# A Nanobody Against a Lipocalin-like Domain-Containing Protein from Spirosomataceae

The target is a lipocalin-like domain-containing protein from Spirosomataceae. Every structure and every binding effect described here is computed, not measured.

Target sequence, numbered sequentially from its first residue: MKRIALFLLLLAGVALSCKKSGGTDNVTPVDPRDRMVGSYTVGGQISITSGSRTLTPTSFSGTVGVTKSTQPTELYLDFDLQSGKERLTASLKDSSFTVLDKKTEPIILNGTSFVGQYTATGQFLREGKDQKFTFVSVSQDVDLKKLTAITGTKK

Starting nanobody, numbered the same way: EVQLVESGGGVVQPGGSLRLSCAASGSISRIALMAWYRQAPGKQRELVALIFSPGTTNSADSVKGRFTISRVNAKDTVYLQMNSLRPEDTALYYCYMVTIRDGVIQEYWGQGTLVTVSS

Here is the predicted structure of the unmutated complex.
């Protein structure tokens, strides 16, 4: 118990010196998602191929909201396009991301809906001061393919 | 004009291996997606495997575990490693690439390279 006298000395001196480097020694880890979060103005195209025939691509525009999910390496992508609204969850690795929670997507050809197997990925990049992303998805059902390409620039 | 040039096709026995390669003959940039398609006689063209520029891949169920798509980083070259080949893999194999610039798609097709698997 009398080793508490040792602690008294330590408390006086150590409290001042152990109080922590609240300055430059406390480096907060940078969350790579911080630069990516925001509202993006987007433009894109859809190309549908049936067998060997590719239909004329259609263009579209809209917005994509990028927010953090509760998982530290995941983002929400909130699409608000002419075709409608959709939220996707993406896994981020470095600057690249892969969509996790969508496995199928309809392919509409002449009013008929086909179920395509869906894969999508993208990449965040900087061009000068602009934060941007590219996004590409493929939906495939036998010889029917829907290719969607999107480029976004943060507002 | 950009042309895609395939190579590596040929005649091989069942159970054998081949490696296909494809490169662009001109200047091509902003490649977002590369893929291999195939068309057997009397059949529709079908996706074999694709690779997105960040590295994510997808393959047809009929070739999973046997075929591997890959690319050389920062280059316009794509490969298809084909192992455990079967007679039903006999087809004309096409290289396919997609570029995206400001949301605009440009698609490129190769002329095809023939793979024949015969006993």
């Amino acid at each position: 118990m009398k080793r508490i006298a040792l602690f008294l000395l330590l408390l006086a001196g150590v409290a001042l010196s152990c109080k922590k480097s609240g300055g430059t020694d406390n480096v907060t880890p940078v969350d790579p998602r911080d630069r990516m979060v925001g509202s993006y103005t987007v433009g894109g195209q859809i190309s549908i191929t049936s067998g060997s025939r590719t239909l004329t691509p259609t263009s579209f525009s809209g917005t994509v909201g990028v927010t953090k999910s509760t998982q530290p390496t995941e983002l929400y992508l909130d699409f608000d396009l002419q075709s409608g609204k959709e939220r996707l969850t993406a896994s981020l690795k470095d600057s690249s991301f892969t969509v996790l929670d969508k496995k199928t997507e309809p392919i509409i050809l002449n009013g008929t809906s086909f179920v395509g197997q869906y894969t999508a990925t993208g990449q965040f990049l900087r061009e000068g001061k602009d934060q941007k992303f590219t996004f590409v998805s493929v939906s495939q059902d036998v010889d029917l393919k829907k290719l969607t390409a999107i480029t976004g620039t943060k507002k | 004009e950009v042309q895609l040039v395939e190579s590596g096709g040929g005649v091989v026995q069942p159970g054998g291996s081949l490696r296909l390669s494809c490169a662009a003959s001109g200047s091509i940039s902003r490649i977002a997606l590369m893929a291999w398609y195939r068309q057997a006689p009397g059949k529709q063209r079908e996706l074999v495997a694709l690779i997105f520029s960040p590295g994510t891949t997808n393959s047809a169920d009929s070739v999973k575990g046997r075929f591997t798509i890959s690319r050389v980083n920062a280059k316009d070259t794509v490969y298809l490693q084909m192992n455990s080949l079967r007679p039903e893999d006999t087809a004309l194999y096409y290289c396919y690439m997609v570029t995206i610039r400001d949301g605009v798609i440009q698609e490129y097709w190769g002329q095809g390279t023939l793979v024949t698997v015969s006993s």

## The CDR2 and CDR3 loops

What happens if a small polar residue in CDR2 becomes a larger, greasy one? The mutation is S53L. In the parent sequence, the binder's Ser53 only grazes the target's Gln123. The mutant is predicted to be neutral, so the parent sequence stays. Leu53 grazes Gln123 just as Ser53 did, while the neighbouring Phe52 of the binder loses its contact with the target's Val138. Perhaps the added nonpolar surface simply finds little to rest against here.

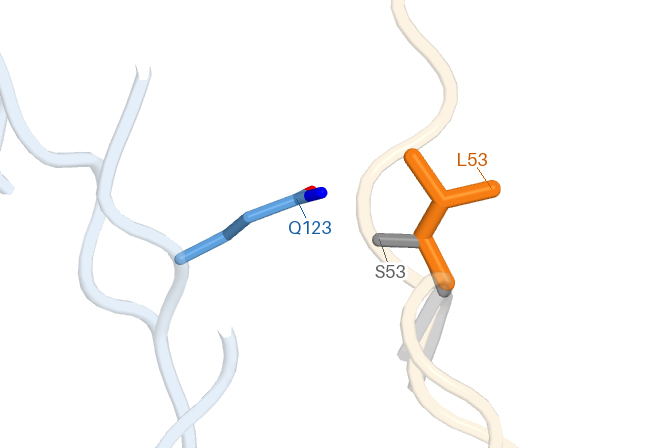
Close-up of S53L, with the old side chain in gray, the new one in orange and the target's Gln123 in blue. Only one of the repeated predictions is pictured each time, with dashes for its possible hydrogen bonds; only those that persist from model to model count as bonds in the text.

Now consider a charged residue in CDR3. How much does the complex depend on the binder's Glu107? It forms a salt bridge with the target's Lys145, hydrogen-bonds to Ser47 and lies against Leu147. The mutation E107T swaps it for a shorter, uncharged residue. This is predicted to destabilize the complex severely, and the parent sequence is kept. The model no longer places the mutant reliably on the target, so there are no new contacts to read. A likely reason is that threonine, having no charge, cannot replace the salt bridge to Lys145.

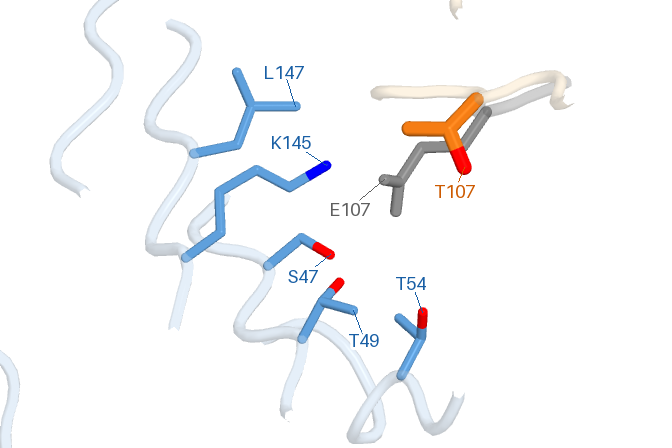
Close-up of E107T, with the target's Ser47, Thr49, Thr54, Lys145 and Leu147 drawn.

The same lysine has another partner in CDR3. The binder's Tyr96 hydrogen-bonds to the target's Lys145; can a larger aromatic ring do its job? The mutation is Y96W. Predicted affinity is essentially unchanged, and the parent sequence carries on. Trp96 gives up the hydrogen bond but rests against both Lys145 and Leu147 of the target. The broader contact may make up for the lost bond.

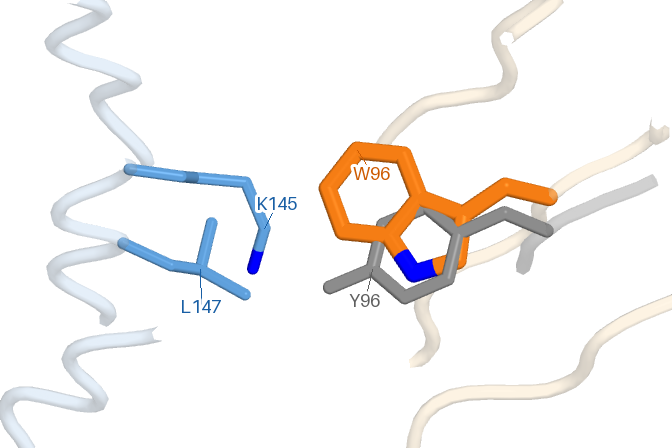
Close-up of Y96W, with the target's Lys145 and Leu147 drawn.

Back in CDR2, the binder's Phe52 sits against four target residues: Thr119, Thr121, Val136 and Val138. What does a negative charge do in that spot? The mutation is F52E. The mutant is predicted to bind far worse, and the parent sequence remains in place. Again the model finds no placement it can trust, so the fate of the individual contacts is unknown. The inference is that a charged side chain is a poor substitute for an aromatic one beside the two valines.

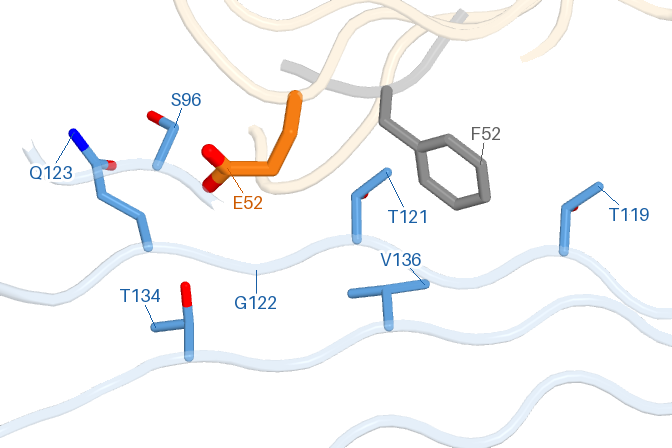
Close-up of F52E, with the target's Ser96, Thr119, Thr121, Gly122, Gln123, Thr134 and Val136 drawn.

Suppose position 96 loses its aromatic ring altogether. The mutation is Y96L, and what is at stake is once more the hydrogen bond from the binder's Tyr96 to the target's Lys145. This one is predicted to be beneficial, and the mutant becomes the new parent sequence. Yet Leu96 makes only slight contact with Lys145, and the binder's Glu107 loses its hydrogen bond to Ser47. On the other side of the ledger, the binder's Tyr37 now lies against the target's Gln140. These contacts do not clearly explain the gain; they suggest only that the hydrogen bond from Tyr96 is dispensable.

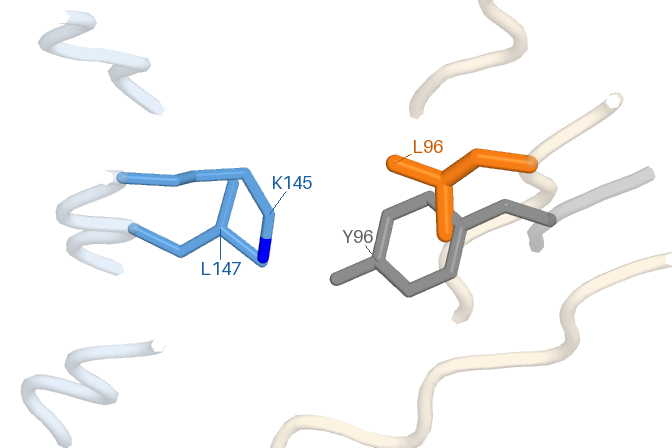
Close-up of Y96L, with the target's Lys145 and Leu147 drawn.

Farther along CDR3, the binder's Val104 has only a passing contact with the target's Gln45. Would a large aromatic residue reach more? The mutation is V104Y. It is predicted to leave binding about where it was, so the parent sequence does not change. Tyr104 touches Gln45 as lightly as the valine did. Size alone, it seems, does not create a contact at this position.

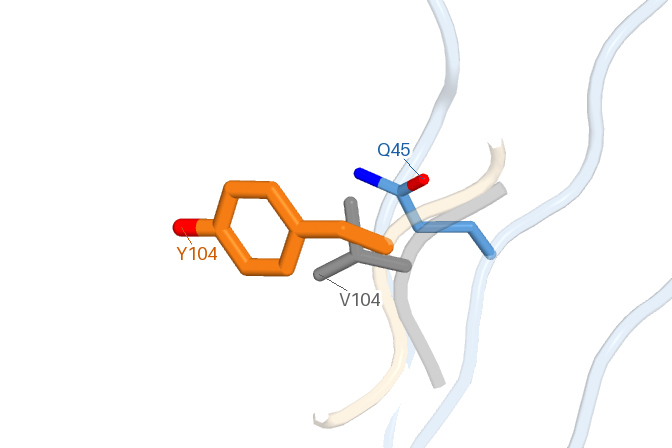
Close-up of V104Y, with the target's Gln45 drawn.

## From CDR1 into CDR2

In CDR1, the binder's Leu33 lightly touches the target's Val138 and Leu147. Can a bulkier residue turn that light touch into something firmer? The mutation is L33Y. The mutant is predicted to bind far worse, and the parent sequence is retained. The surprise is that Tyr33 does settle more fully against both Val138 and Leu147. The listed contacts therefore do not account for the loss. One possibility is that the larger, more polar side chain is poorly accommodated among these nonpolar neighbours.

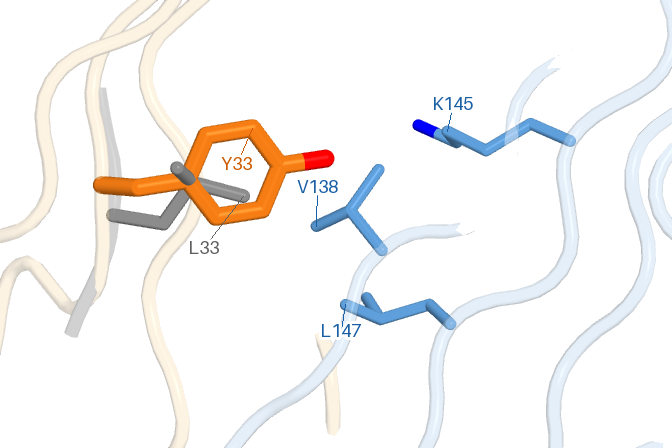
Close-up of L33Y, with the target's Val138, Lys145 and Leu147 drawn.

Nearby, the binder's Leu50 also lies against the target's Val138. If leucine is good there, is phenylalanine better? The mutation is L50F. Predicted affinity decreases, and the parent sequence stands. Phe50 keeps Val138 and adds Thr119, and the binder's Arg45 picks up the target's Ser52. But the binder's Tyr37 loses both its hydrogen bond to Gln140 and its packing there, and Gln44 loses its hydrogen bond to Asp143. The larger ring may gain its own contact at its neighbours' expense.

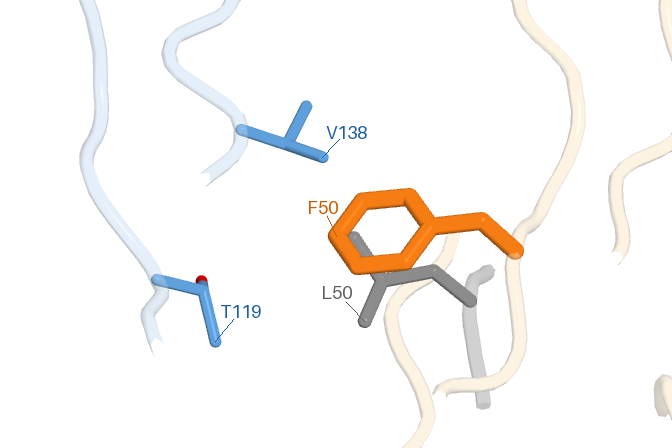
Close-up of L50F, with the target's Thr119 and Val138 drawn.

What can a hydroxyl group offer where there was none? At position 54 in CDR2, the binder's proline rests against the target's Ser96, Thr121 and Gln123. The mutation is P54T. The mutant is predicted to stabilize the complex, and it takes over as the parent sequence. Thr54 stays against Ser96 and Thr121, lets go of Gln123 and forms a hydrogen bond to Thr121. The binder's Asn58 also comes to lie against Thr119. Proline's side chain cannot hydrogen-bond and threonine's can, which is a plausible source of the improvement.

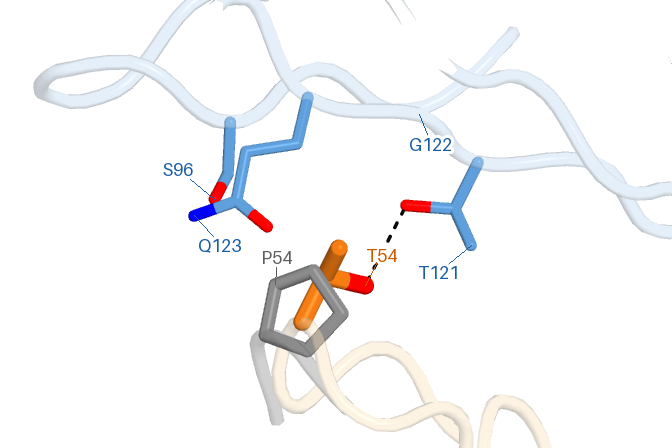
Close-up of P54T, with the target's Ser96, Thr121, Gly122 and Gln123 drawn.

Does a mutation behave the same way once its surroundings have changed? S53L returns, now in a parent sequence that carries Y96L and P54T. Here the binder's Ser53 has no lasting contact with the target. This time the mutation is predicted to be deleterious, where before it was neutral, and the parent sequence is left as it was. Leu53 merely brushes Gln123, and the backbone of the binder's Gly103 gains a hydrogen bond with the backbone of Gln45. Nothing in those contacts explains the drop. What the two tests share is that leucine finds no substantial partner at this position.

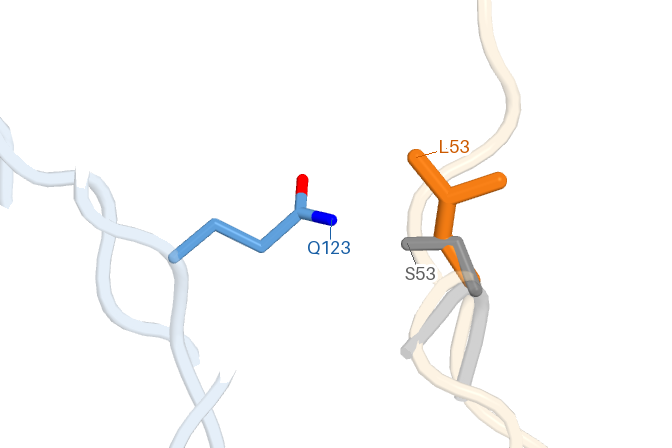
Close-up of S53L in the later parent sequence, with the target's Gln123 drawn.

## CDR3 and the far end of CDR2

If a larger side chain at position 104 changes little, what about none at all? The mutation is V104G, and the binder's Val104 still has just its faint contact with the target's Gln45. The mutant is predicted to bind worse, so the parent sequence holds. Gly104 itself touches Gln45 about as much as before. The losses lie elsewhere: the backbone hydrogen bond between the binder's Arg45 and the target's Asp143, and the packing of the binder's Asn58 on Thr119. Glycine makes a backbone more flexible, and a looser loop may be the cost.

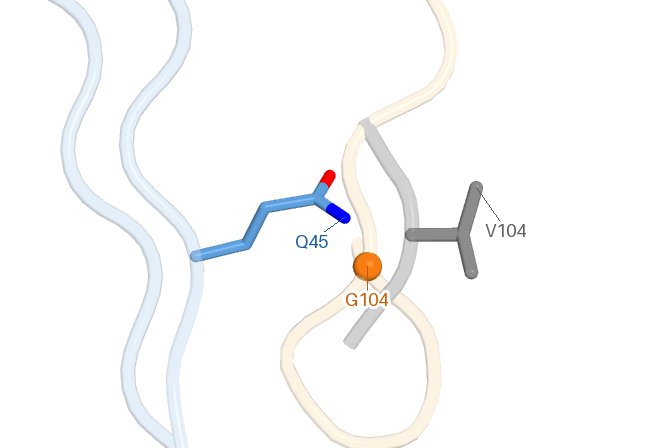
Close-up of V104G, with the target's Gln45 drawn.

The binder's Asn58, in CDR2, both hydrogen-bonds to the target's Thr119 and lies against it. Can a longer, positively charged side chain stand in? The mutation is N58K. The prediction shows no real change, and the parent sequence continues. Lys58 keeps the hydrogen bond to Thr119 but not the packing, and the binder's Leu33 loses its contact with Val138. The surviving hydrogen bond may be what keeps the mutant level.

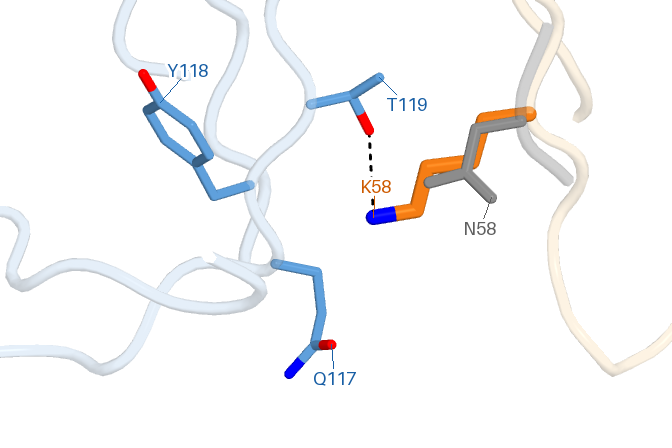
Close-up of N58K, with the target's Gln117, Tyr118 and Thr119 drawn.

Glycine has no side chain to offer a partner, and the binder's Gly103, in CDR3, makes only faint contact with the target's Gln45. What would a leucine find there? The mutation is G103L. Predicted affinity increases, and this mutant becomes the parent sequence. Leu103 lies against five target residues: Gly43, Gly44, Ala149, Ile150 and Thr151. The binder's Thr56 also gains packing on Thr121, while Ile105 gives up its backbone hydrogen bond to Gln45 and its packing there. The likely reason is that a nonpolar side chain now covers a surface that glycine left open, including the nonpolar Ala149 and Ile150.

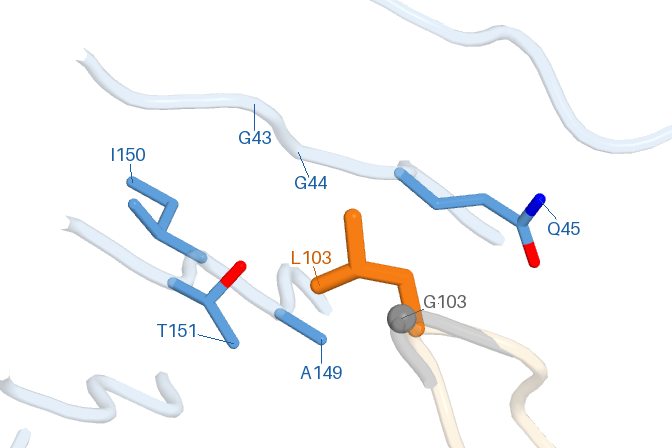
Close-up of G103L, with the target's Gly43, Gly44, Gln45, Ala149, Ile150 and Thr151 drawn.

How finely does the target read shape? Isoleucine and leucine have the same atoms, branched differently. The binder's Ile100, in CDR3, lies against the target's Val136 and Ala149, and the mutation is I100L. It is predicted to weaken binding, and the parent sequence is unchanged. Leu100 still meets Ala149 but no longer Val136. The lost contact is a reasonable explanation, since hydrophobicity barely differs between the two.

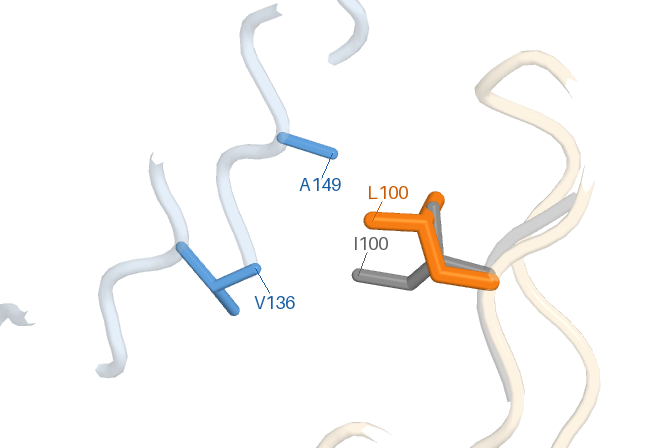
Close-up of I100L, with the target's Val136 and Ala149 drawn.

Position 54 can be asked one more thing: would a large side chain with a hydroxyl do better than a small one? The binder's Thr54 rests against the target's Ser96, Thr121 and Gly122 and hydrogen-bonds to Thr121. The mutation is T54Y. This is predicted to destabilize the complex, and the parent sequence remains. Tyr54 keeps Ser96 but shifts its hydrogen bond to Gln123, losing Thr121. Elsewhere in the binder, Leu33 loses Val138, Tyr37 loses its packing on Lys145 and Thr56 loses its hydrogen bond to Thr121. The ring is probably too large to keep threonine's contacts.

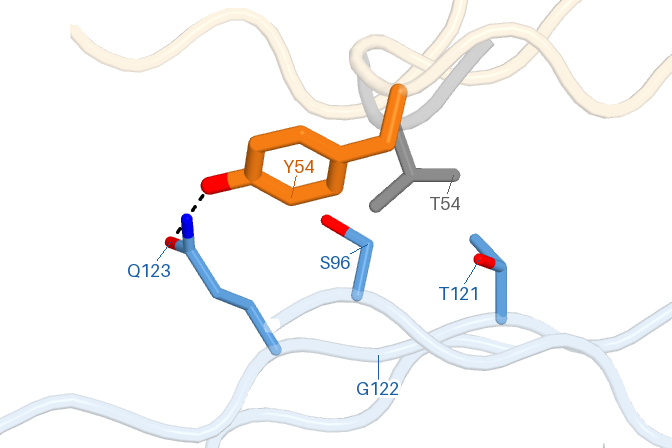
Close-up of T54Y, with the target's Ser96, Thr121, Gly122 and Gln123 drawn.

The best design overall is therefore the last parent sequence, which differs from the starting nanobody by P54T/Y96L/G103L. It is predicted to bind far better than the start.

Final nanobody: EVQLVESGGGVVQPGGSLRLSCAASGSISRIALMAWYRQAPGKQRELVALIFSTGTTNSADSVKGRFTISRVNAKDTVYLQMNSLRPEDTALYYCLMVTIRDLVIQEYWGQGTLVTVSS

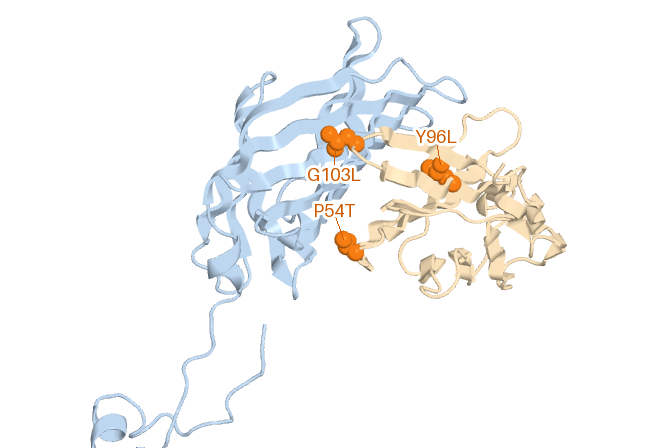
The whole final complex, with the target in pale blue, the binder in pale orange and the side chains that differ from the start shown as orange spheres.

## What this target wants from a binder

The predictions favor a nonpolar centre with a few well-placed polar contacts around it. Phe52 lies against Thr119, Thr121, Val136 and Val138, and a negative charge there is to be avoided. Leu33 and Leu50 are best left as leucines, since the one larger aromatic residue tried at each is predicted to bind worse. Position 100 favors isoleucine over leucine, and position 103 favors leucine over glycine, covering the strand residues around Ala149 and Ile150.

Among the polar contacts, Glu107 stands out. Its partner is Lys145, and losing the negative charge is predicted to be very costly, although threonine is the only replacement tried. Position 54 wants a small side chain that can hydrogen-bond to Thr121: proline lacks the bond and tyrosine moves it away. At position 58, asparagine and lysine both keep a hydrogen bond to Thr119 and are predicted to do equally well.

Other positions teach caution. At 96, leucine is favored over tyrosine, with tryptophan about equal to tyrosine, for reasons the contacts leave open. At 104, tyrosine is tolerated but glycine is best avoided. At 53, leucine is never predicted to help. Tyr37, Gln44, Leu47, Thr56, Val98 and Ile105 also touch the target in the final model, but no mutation tests them, so their importance remains a guess.